Target, a Nudix hydrolase domain-containing protein from Paenibacillus: MPENKLIGAAAILLNEEGHVLVVKHSYGRNNWDLPGGKAEANESARETAEREVFEETGLTVKAGKLTGIYYDPQFDMHHFVFIASVTAGQALPAPSSPEILECRFCPIGELPRPMSDFTYNRIMDAVQGSQELFHMIGPRQWLD

Starting design, a 68-residue minibinder: MKEYKGFEYEIRIEKVGEEVVGILQVRKIGSSAVTYARRIAKPATPEAEKEVRKALEKVLEEVIASMQ

Computed backbone of the complex, before any changes:
Amino acid sequence: MPENKLIGAAAILLNEEGHVLVVKHSYGRNNWDLPGGKAEANESARETAEREVFEETGLTVKAGKLTGIYYDPQFDMHHFVFIASVTAGQALPAPSSPEILECRFCPIGELPRPMSDFTYNRIMDAVQGSQELFHMIGPRQWLD
Amino acid sequence: MKEYKGFEYEIRIEKVGEEVVGILQVRKIGSSAVTYARRIAKPATPEAEKEVRKALEKVLEEVIASMQ
């Protein structure tokens, strides 16, 4: 009886002014999210975050500090979140896959809408700190 | 990149399969923090490149206005 537990990973990429990189999806609610996605075979969560940033934005990054693990019982999925940094000079993000409509660095106080509470909380936990590393998450509540 | 109203920008347009895909990248001059990028794709008709470029030029104006 195989268990289909899933691993996801996302990156918090902050620029020198503390603005966070977010991407707008072309599907679903056309929501803003962190760059990230599901792990592939033989891939750590750290490598997943790095690959997804590159695929979605064209930026080459190194994933650093783990800032949280978020378990979503709806999908039986653990989401890992890492702070990341660009490994090459000054590069501008670009929507590098059909799933991404827009990319931007946003001030933490001016995050764009729509965005789920899950995405908002992952950003705030990484930026402001959290006493807990492991979180249970519920159904998405949308910040429209 | 070109300069426009205090920003740098670039529009790249390519045919990718049966689509024309345009990418706009924008950065505020004097700031490493204020950036924006947009993707627009349309079916590859004879008019598609002009339509994509015009749409991205409109986005550029809107983005610059919002970032003032």
């Amino acid at each position: 009886m195989p268990e289909n537990k899933l691993i996801g990973a996302a990156a918090i990429l902050l620029n020198e002014e503390g603005h966070v990189l977010v991407v707008k999806h072309s599907y679903g609610r056309n929501n803003w999210d962190l760059p990230g996605g599901k792990a592939e075979a033989n891939e750590s969560a750290r490598e997943t975050a790095e690959r997804e940033v590159f695929e979605e934005t064209g930026l080459t990054v190194k994933a650093g500090k783990l800032t949280g693990i978020y378990y979503d019982p709806q999908f039986d999925m653990h989401h890992f979140v890492f702070i990341a940094s660009v490994t090459a000079g000054q590069a501008l993000p670009a929507p590098s896959s059909p799933e991404i409509l827009e990319c931007r660095f946003c001030p933490i106080g001016e995050l764009p809408r729509p965005m789920s509470d899950f995405t908002y909380n992952r950003i705030m936990d990484a930026v402001q700190g959290s006493q807990e590393l492991f979180h249970m998450i519920g159904p998405r509540q949308w910040l429209d | 990149m070109k300069e426009y109203k205090g920003f740098e920008y670039e529009i790249r347009i390519e045919k990718v399969g049966e689509e024309v895909v345009g990418i706009l990248q924008v950065r505020k001059i004097g700031s490493s923090a204020v950036t924006y990028a947009r993707r627009i794709a349309k079916p590859a008709t004879p008019e598609a490149e002009k339509e994509v470029r015009k749409a991205l030029e409109k986005v550029l104006e809107e983005v610059i206005a919002s970032m003032q």

The site on the target comprises strand residues Asn15, His19 and Leu101 to Phe105, together with loop residues Glu16, Glu17, Leu92 to Pro95, Ser97, Pro98 and Ile100. The binder's fourth strand pairs with it through backbone hydrogen bonds, from binder Ala37 to target Cys103 and from binder Arg39 to target Leu101.

Every structure and outcome here is computed, and none is measured. Each variant carries substitutions in the binder and is compared with the parent, the best design so far.

## Position 25

What is the predicted net effect on binding of changing glutamine 25 to asparagine? A large loss. In the parent, Gln25 hydrogen-bonds to the backbone of target Leu92 and Pro93 and rests against Leu92 and Ala94. Asparagine keeps the amide but is one carbon shorter, so it may fall short of that loop. The variant has no reliable pose.

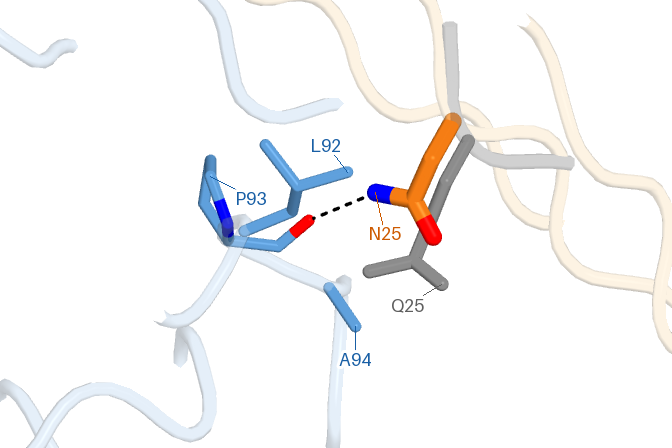
Glutamine 25 to asparagine near target Leu92, Pro93 and Ala94, with the old side chain gray, the new one orange and target residues blue. Throughout, dashed lines are the polar contacts of just the one model drawn; some don't hold up in repeat predictions, and the text doesn't count them.

## Position 36

What happens to predicted binding when the binder carries tyrosine 36 to lysine? It deteriorates sharply. Tyr36 hydrogen-bonds to target Glu102 and lies against both Glu102 and Arg104. Lysine could pair with the glutamate, but it lacks the flat ring and brings positive charge near the arginine, which may explain why no convincing complex emerges.

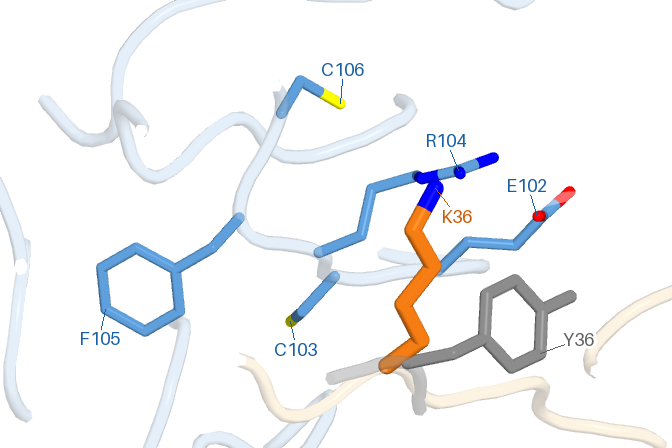
Tyrosine 36 to lysine, laid onto the parent's pose beside target Glu102 to Cys106.

## Positions 35 and 37

Verdict on threonine 35 to glutamine with alanine 37 to valine? Strongly detrimental, by prediction. Thr35 touches target Leu92, while Ala37 sits against target Pro95 within the strand pairing. Branched valine may crowd that spot, but the pose is uncertain and the two effects cannot be separated.

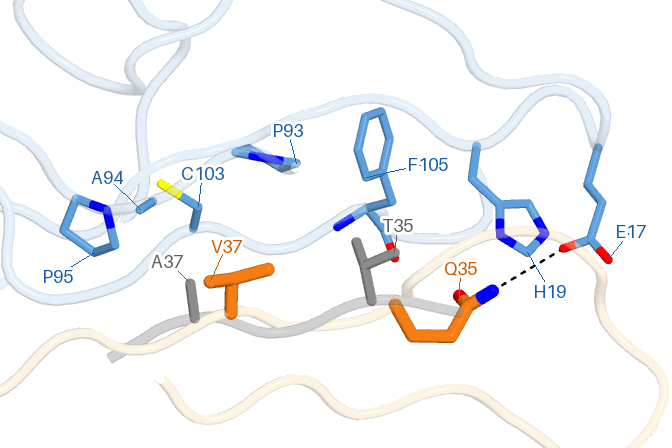
Alanine 37 to valine and threonine 35 to glutamine, with target Pro93, Pro95, Cys103 and Phe105.

## Position 37

How is modelled binding affected by alanine 37 to tyrosine? Very negatively. Alanine's methyl group meets target Pro95 just where the two backbones join. A large ring probably cannot fit there without prying the strands apart, and the variant finds no dependable placement.

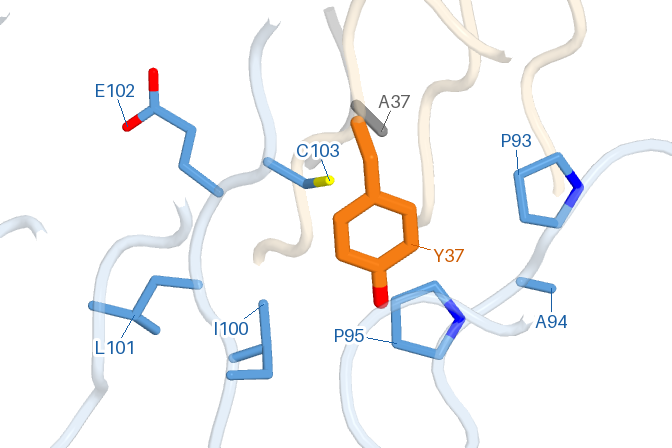
Alanine 37 to tyrosine among target Pro95, Ile100 and Cys103.

## Positions 33 and 36

Would you expect alanine 33 to serine with tyrosine 36 to alanine to push affinity up or down? Far down, in the prediction. Ala33, in a binder loop, touches target Glu17 and His19, and serine makes it more polar. Alanine at 36 removes the ring and hydroxyl that meet target Glu102 and Arg104. Either could account for the unresolved pose.

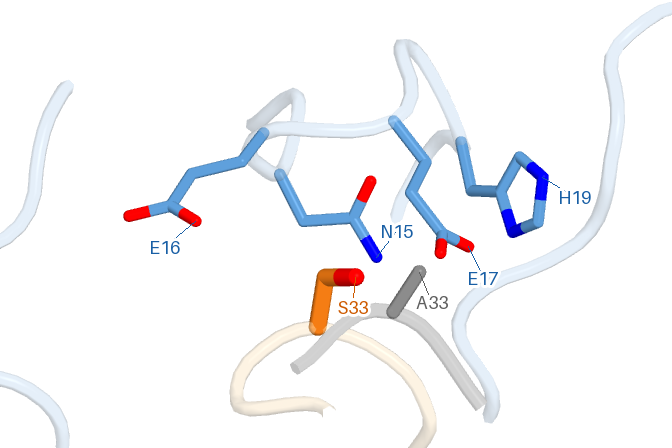
Alanine 33 to serine beside target Asn15, Glu17 and His19.

## Position 39

What is the computed net effect of arginine 39 to lysine? A loss in binding. Arg39 lies along target Pro95, Ser97 and Pro98, whereas the lysine variant cannot be placed with confidence. Since the charge is unchanged, arginine's length and broad, flat tip seem to be what suits this proline-rich loop.

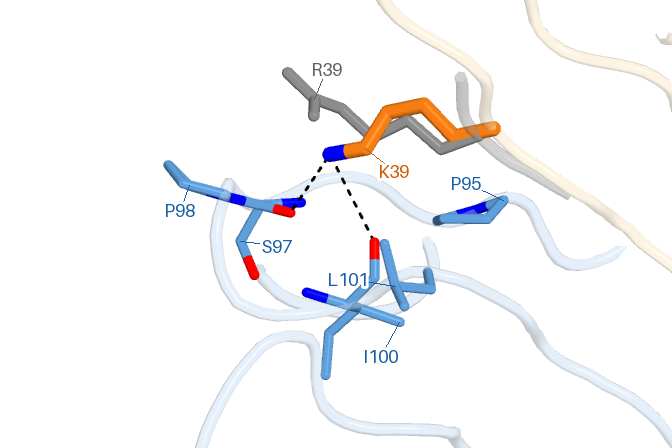
Arginine 39 to lysine near target Pro95, Ser97 and Pro98.

## Positions 33 and 37

What happens when the binder carries alanine 33 to valine and alanine 37 to serine? Predicted binding deteriorates greatly. Valine adds bulk beside target Glu17 and His19, and serine puts a hydroxyl against nonpolar target Pro95. Both are plausible costs, and with no trustworthy structure neither can be singled out.

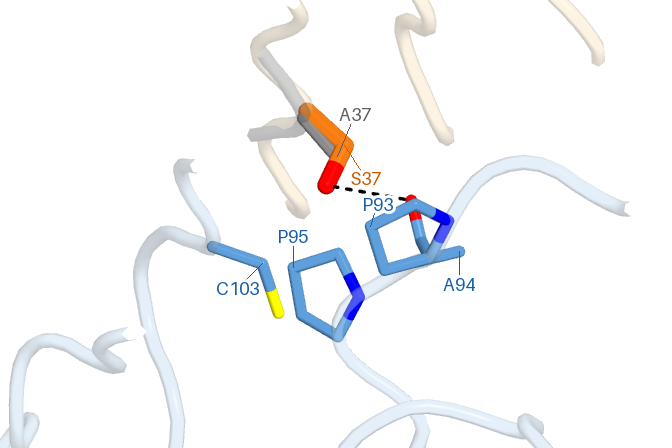
Alanine 37 to serine with target Pro93, Ala94, Pro95 and Cys103.

## Positions 23 and 37

Verdict on isoleucine 23 to leucine with alanine 37 to proline? Predicted to be highly detrimental. Ile23 only grazes target Ala94 and Pro95. Proline lacks a backbone NH and fits poorly in strands, so it could break the pairing with target Cys103, although it is not tested alone. No clear binding mode remains.

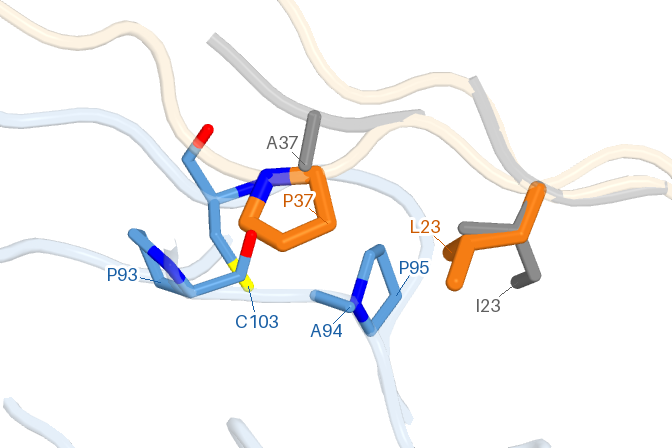
Alanine 37 to proline and isoleucine 23 to leucine, laid onto the parent's pose by target Ala94, Pro95 and Cys103.

## Positions 35 and 38

How is predicted binding affected by threonine 35 to tyrosine with arginine 38 to valine? It isn't, really. Tyr35 keeps threonine's contact with target Leu92, adds Pro93 and Phe105, and hydrogen-bonds to the Pro93 backbone. Val38 touches target Glu102 as arginine does, but without a complementary charge. Binder Ser32 gains a backbone hydrogen bond to target Asn15, while binder Gln25 stops packing against Leu92. Gains and losses may cancel, and the parent stays.

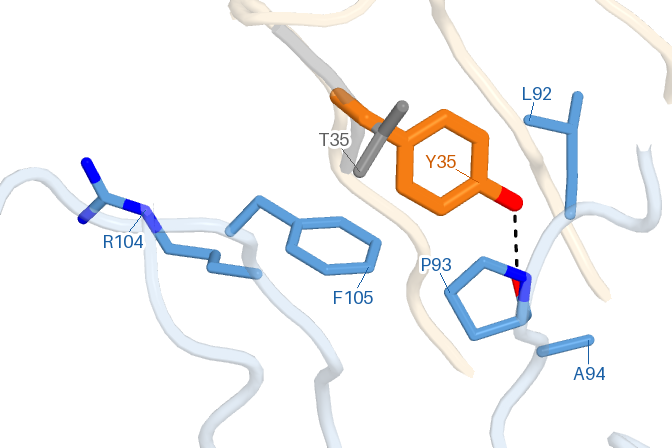
Threonine 35 to tyrosine with target Leu92, Pro93 and Phe105.

## Positions 38 and 39

In your opinion, does arginine 38 to histidine with arginine 39 to isoleucine push affinity up or down? Steeply down, as modelled. The parent's arginines cover target Glu102 and the Pro95 to Pro98 loop. Both replacements are shorter and largely uncharged, so lost reach and lost charge may each contribute. The docking becomes unreliable.

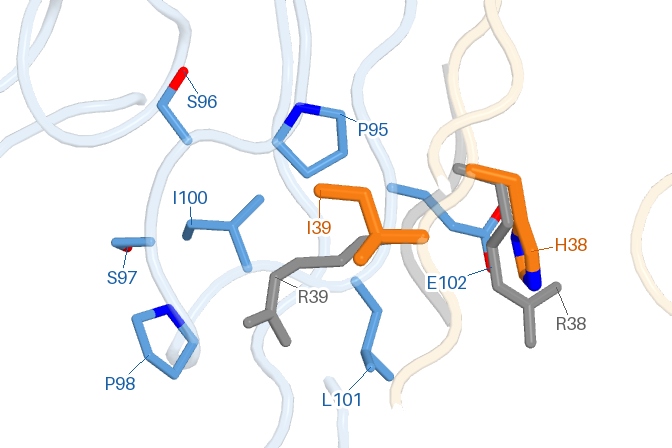
Arginine 39 to isoleucine and arginine 38 to histidine, laid onto the parent's pose along target Pro95 to Glu102.

## Positions 27 and 33

What is the net effect of arginine 27 to glutamine with alanine 33 to valine? A large predicted loss, with no settled pose. In the parent, Arg27 touches target Leu92 from the binder's third strand. Both variants with Val33 fare badly, hinting at limited room by target Glu17 and His19, but each carries a second substitution.

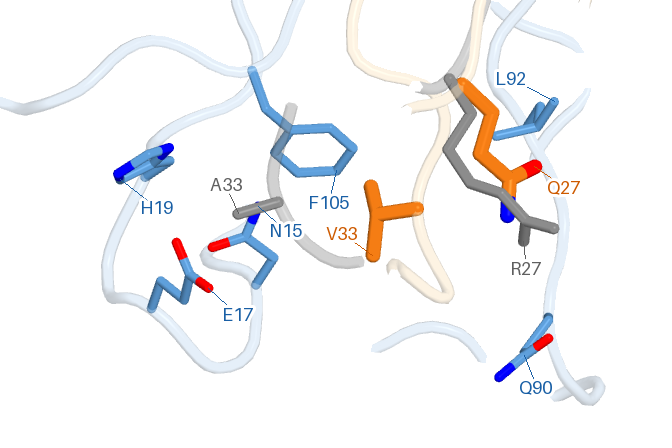
Alanine 33 to valine and arginine 27 to glutamine, laid onto the parent's pose near target Glu17, His19 and Leu92.

## Position 35

What happens when the binder carries only threonine 35 to tyrosine? Predicted binding improves, and this variant becomes the parent. Where threonine reaches only target Leu92, the ring spans Leu92, Pro93 and Phe105, and the residue hydrogen-bonds to the Pro93 backbone. Covering this nonpolar patch apparently outweighs the contacts that binder Met1 and Gln25 lose with Leu92. The result also suggests that Val38 offsets the gain in the earlier pair.

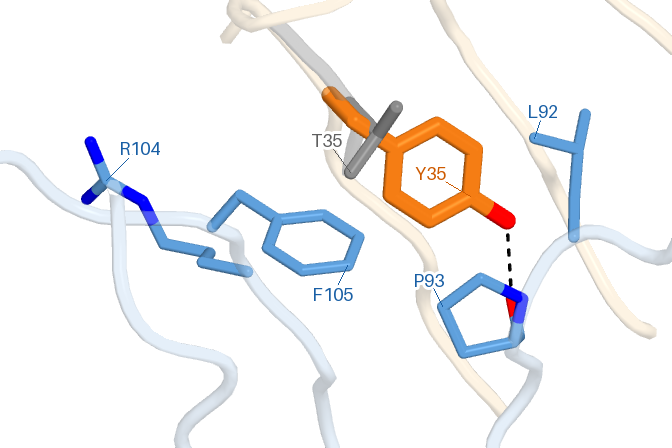
Threonine 35 to tyrosine beside target Leu92, Pro93, Arg104 and Phe105.

## Position 35 again

Verdict on tyrosine 35 to alanine? Strongly detrimental in the model. Ala35 touches target Pro93 and forms a backbone hydrogen bond with Phe105, but tyrosine's packing against Leu92 and Phe105 and its bond to Pro93 disappear. Binder Met1 and Gln25 regain their Leu92 contacts, which seem a poor substitute for the ring.

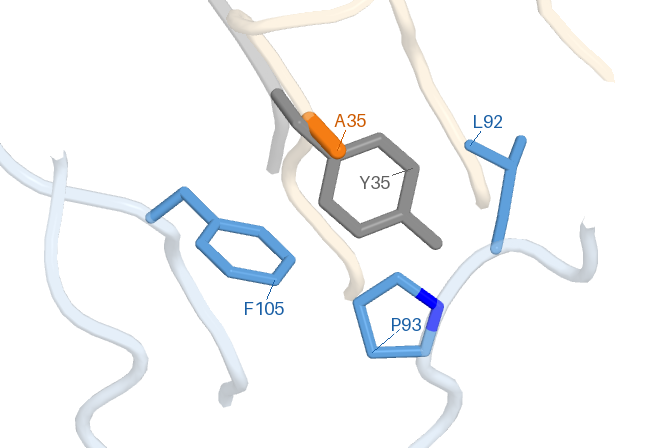
Tyrosine 35 to alanine with target Leu92, Pro93 and Phe105.

## Positions 36 and 37

How is computed binding affected by tyrosine 36 to aspartate with alanine 37 to arginine? Very negatively. Aspartate replaces the ring with a negative charge near target Glu102, and arginine brings a long chain to the close contact with target Pro95. Repulsion, crowding or both may be why no credible complex forms.

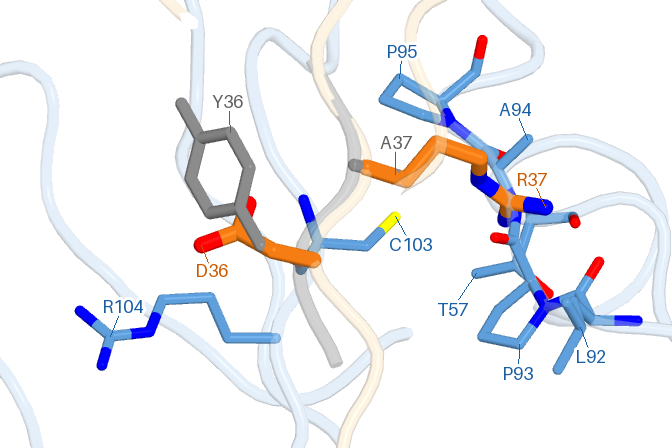
Alanine 37 to arginine and tyrosine 36 to aspartate, laid onto the parent's pose near target Pro95, Cys103 and Arg104.

## Position 27

Would you say arginine 27 to glutamine pushes predicted affinity up or down? Neither direction, it seems, so the parent keeps arginine. Both side chains merely brush target Leu92. This points toward Val33 as the cost in the earlier pairing, although that variant has a different parent.

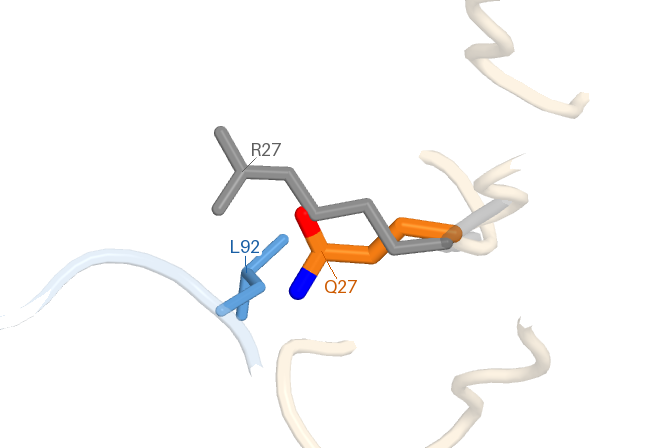
Arginine 27 to glutamine beside target Leu92.

## Position 36 again

What is the modelled net effect of tyrosine 36 to serine? A loss in binding. Serine still hydrogen-bonds to target Glu102 but gives up the packing against Glu102 and Arg104. Binder Ala37 shifts from target Pro95 to Ala94, and binder Arg38 comes close to the like charge of target Arg104. A hydroxyl apparently is not enough without the ring.

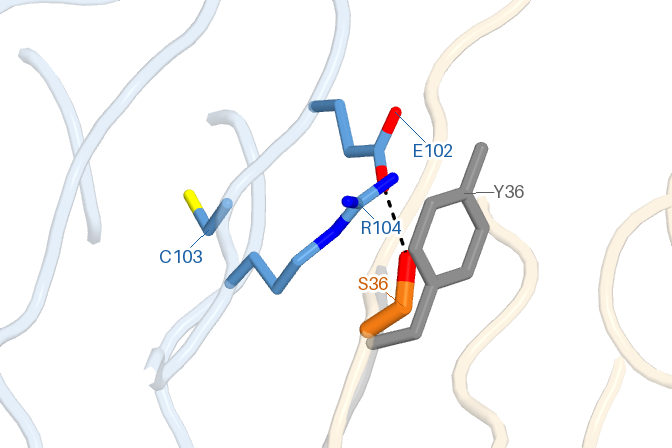
Tyrosine 36 to serine with target Glu102, Cys103 and Arg104.

## Positions 38 and 39 again

What happens when the binder carries arginine 38 to tyrosine and arginine 39 to methionine? Predicted binding deteriorates badly, leaving the pose in doubt. Both replacements are sizeable, so bulk alone seems unable to stand in for the two arginines against target Glu102 and the proline-rich loop. Their separate shares are unknown.

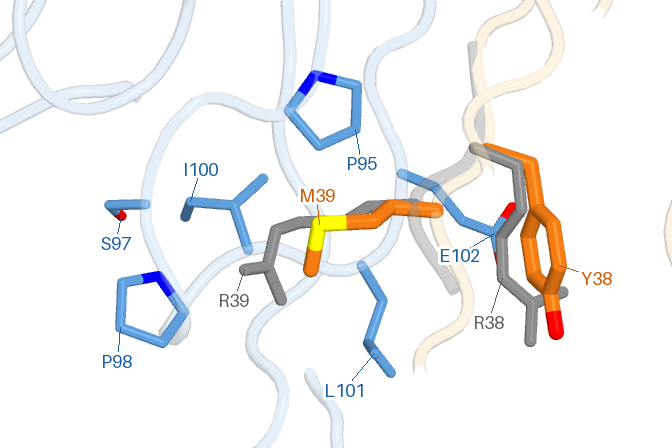
Arginine 39 to methionine and arginine 38 to tyrosine, laid onto the parent's pose by target Pro95, Pro98 and Glu102.

## Positions 14 and 66

Verdict on glutamate 14 to glutamine with serine 66 to glutamate? Beneficial by prediction, and both pass into the new parent. Position 14, on the binder's second strand, makes no lasting target contact before or after. Neither does Ser66, on the helix, but Glu66 forms a salt bridge with target Arg104. That charge pair is a plausible explanation, though neither substitution is tested alone.

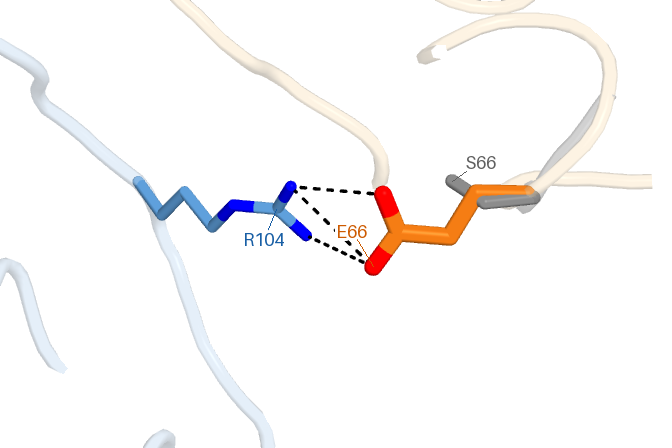
Serine 66 to glutamate with target Arg104.

## Positions 29 and 67

How is predicted binding affected by isoleucine 29 to valine with methionine 67 to phenylalanine? Positively, and both are kept. Loop position 29 stays clear of the target. On the helix, Phe67 lightly touches target Arg104, where methionine has no stable contact, while binder Ala33 stops packing against target His19. These small shifts do not explain the gain.

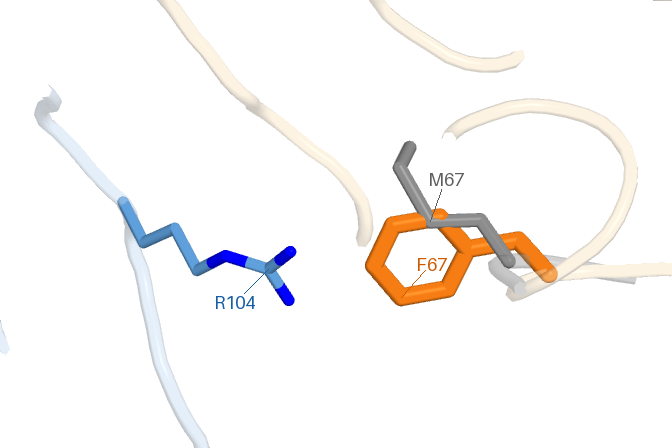
Methionine 67 to phenylalanine beside target Arg104.

## What the target wants

The best design overall carries Gln14, Val29, Tyr35, Glu66 and Phe67, has a confidently modelled interface, and is predicted to bind far better than the start: MKEYKGFEYEIRIQKVGEEVVGILQVRKVGSSAVYYARRIAKPATPEAEKEVRKALEKVLEEVIAEFQ

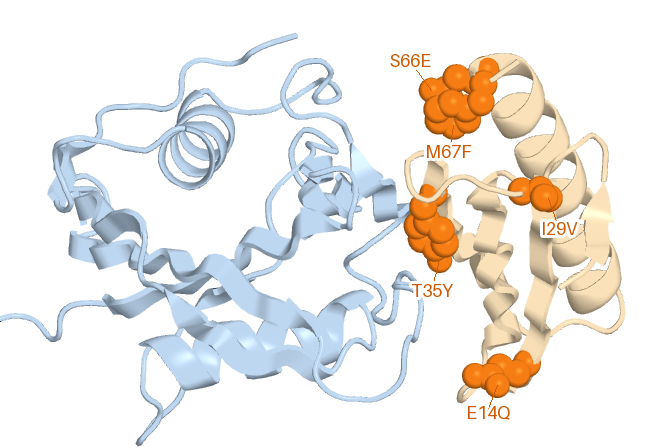
The whole final complex, with the target pale blue, the binder pale orange and side chains that differ from the start as orange spheres.

The predictions favor a binder strand that pairs with the target's backbone at Leu101, Cys103 and Phe105. Along it, they favor tyrosine at 35 to cover target Leu92, Pro93 and Phe105, tyrosine at 36 across Glu102 and Arg104, and small alanine at 37 against Pro95. Arginine is preferred at 39 along the proline-rich loop, and probably at 38 beside Glu102.

Around that strand, the predictions favor glutamine at 25 to reach the backbone of target Pro93 and, on evidence from paired substitutions, alanine at 33 and glutamate at 66 opposite target Arg104. Position 27 accepts arginine or glutamine. They argue against shortening the side chains at 25 or 39, removing either tyrosine ring, or adding bulk at 37.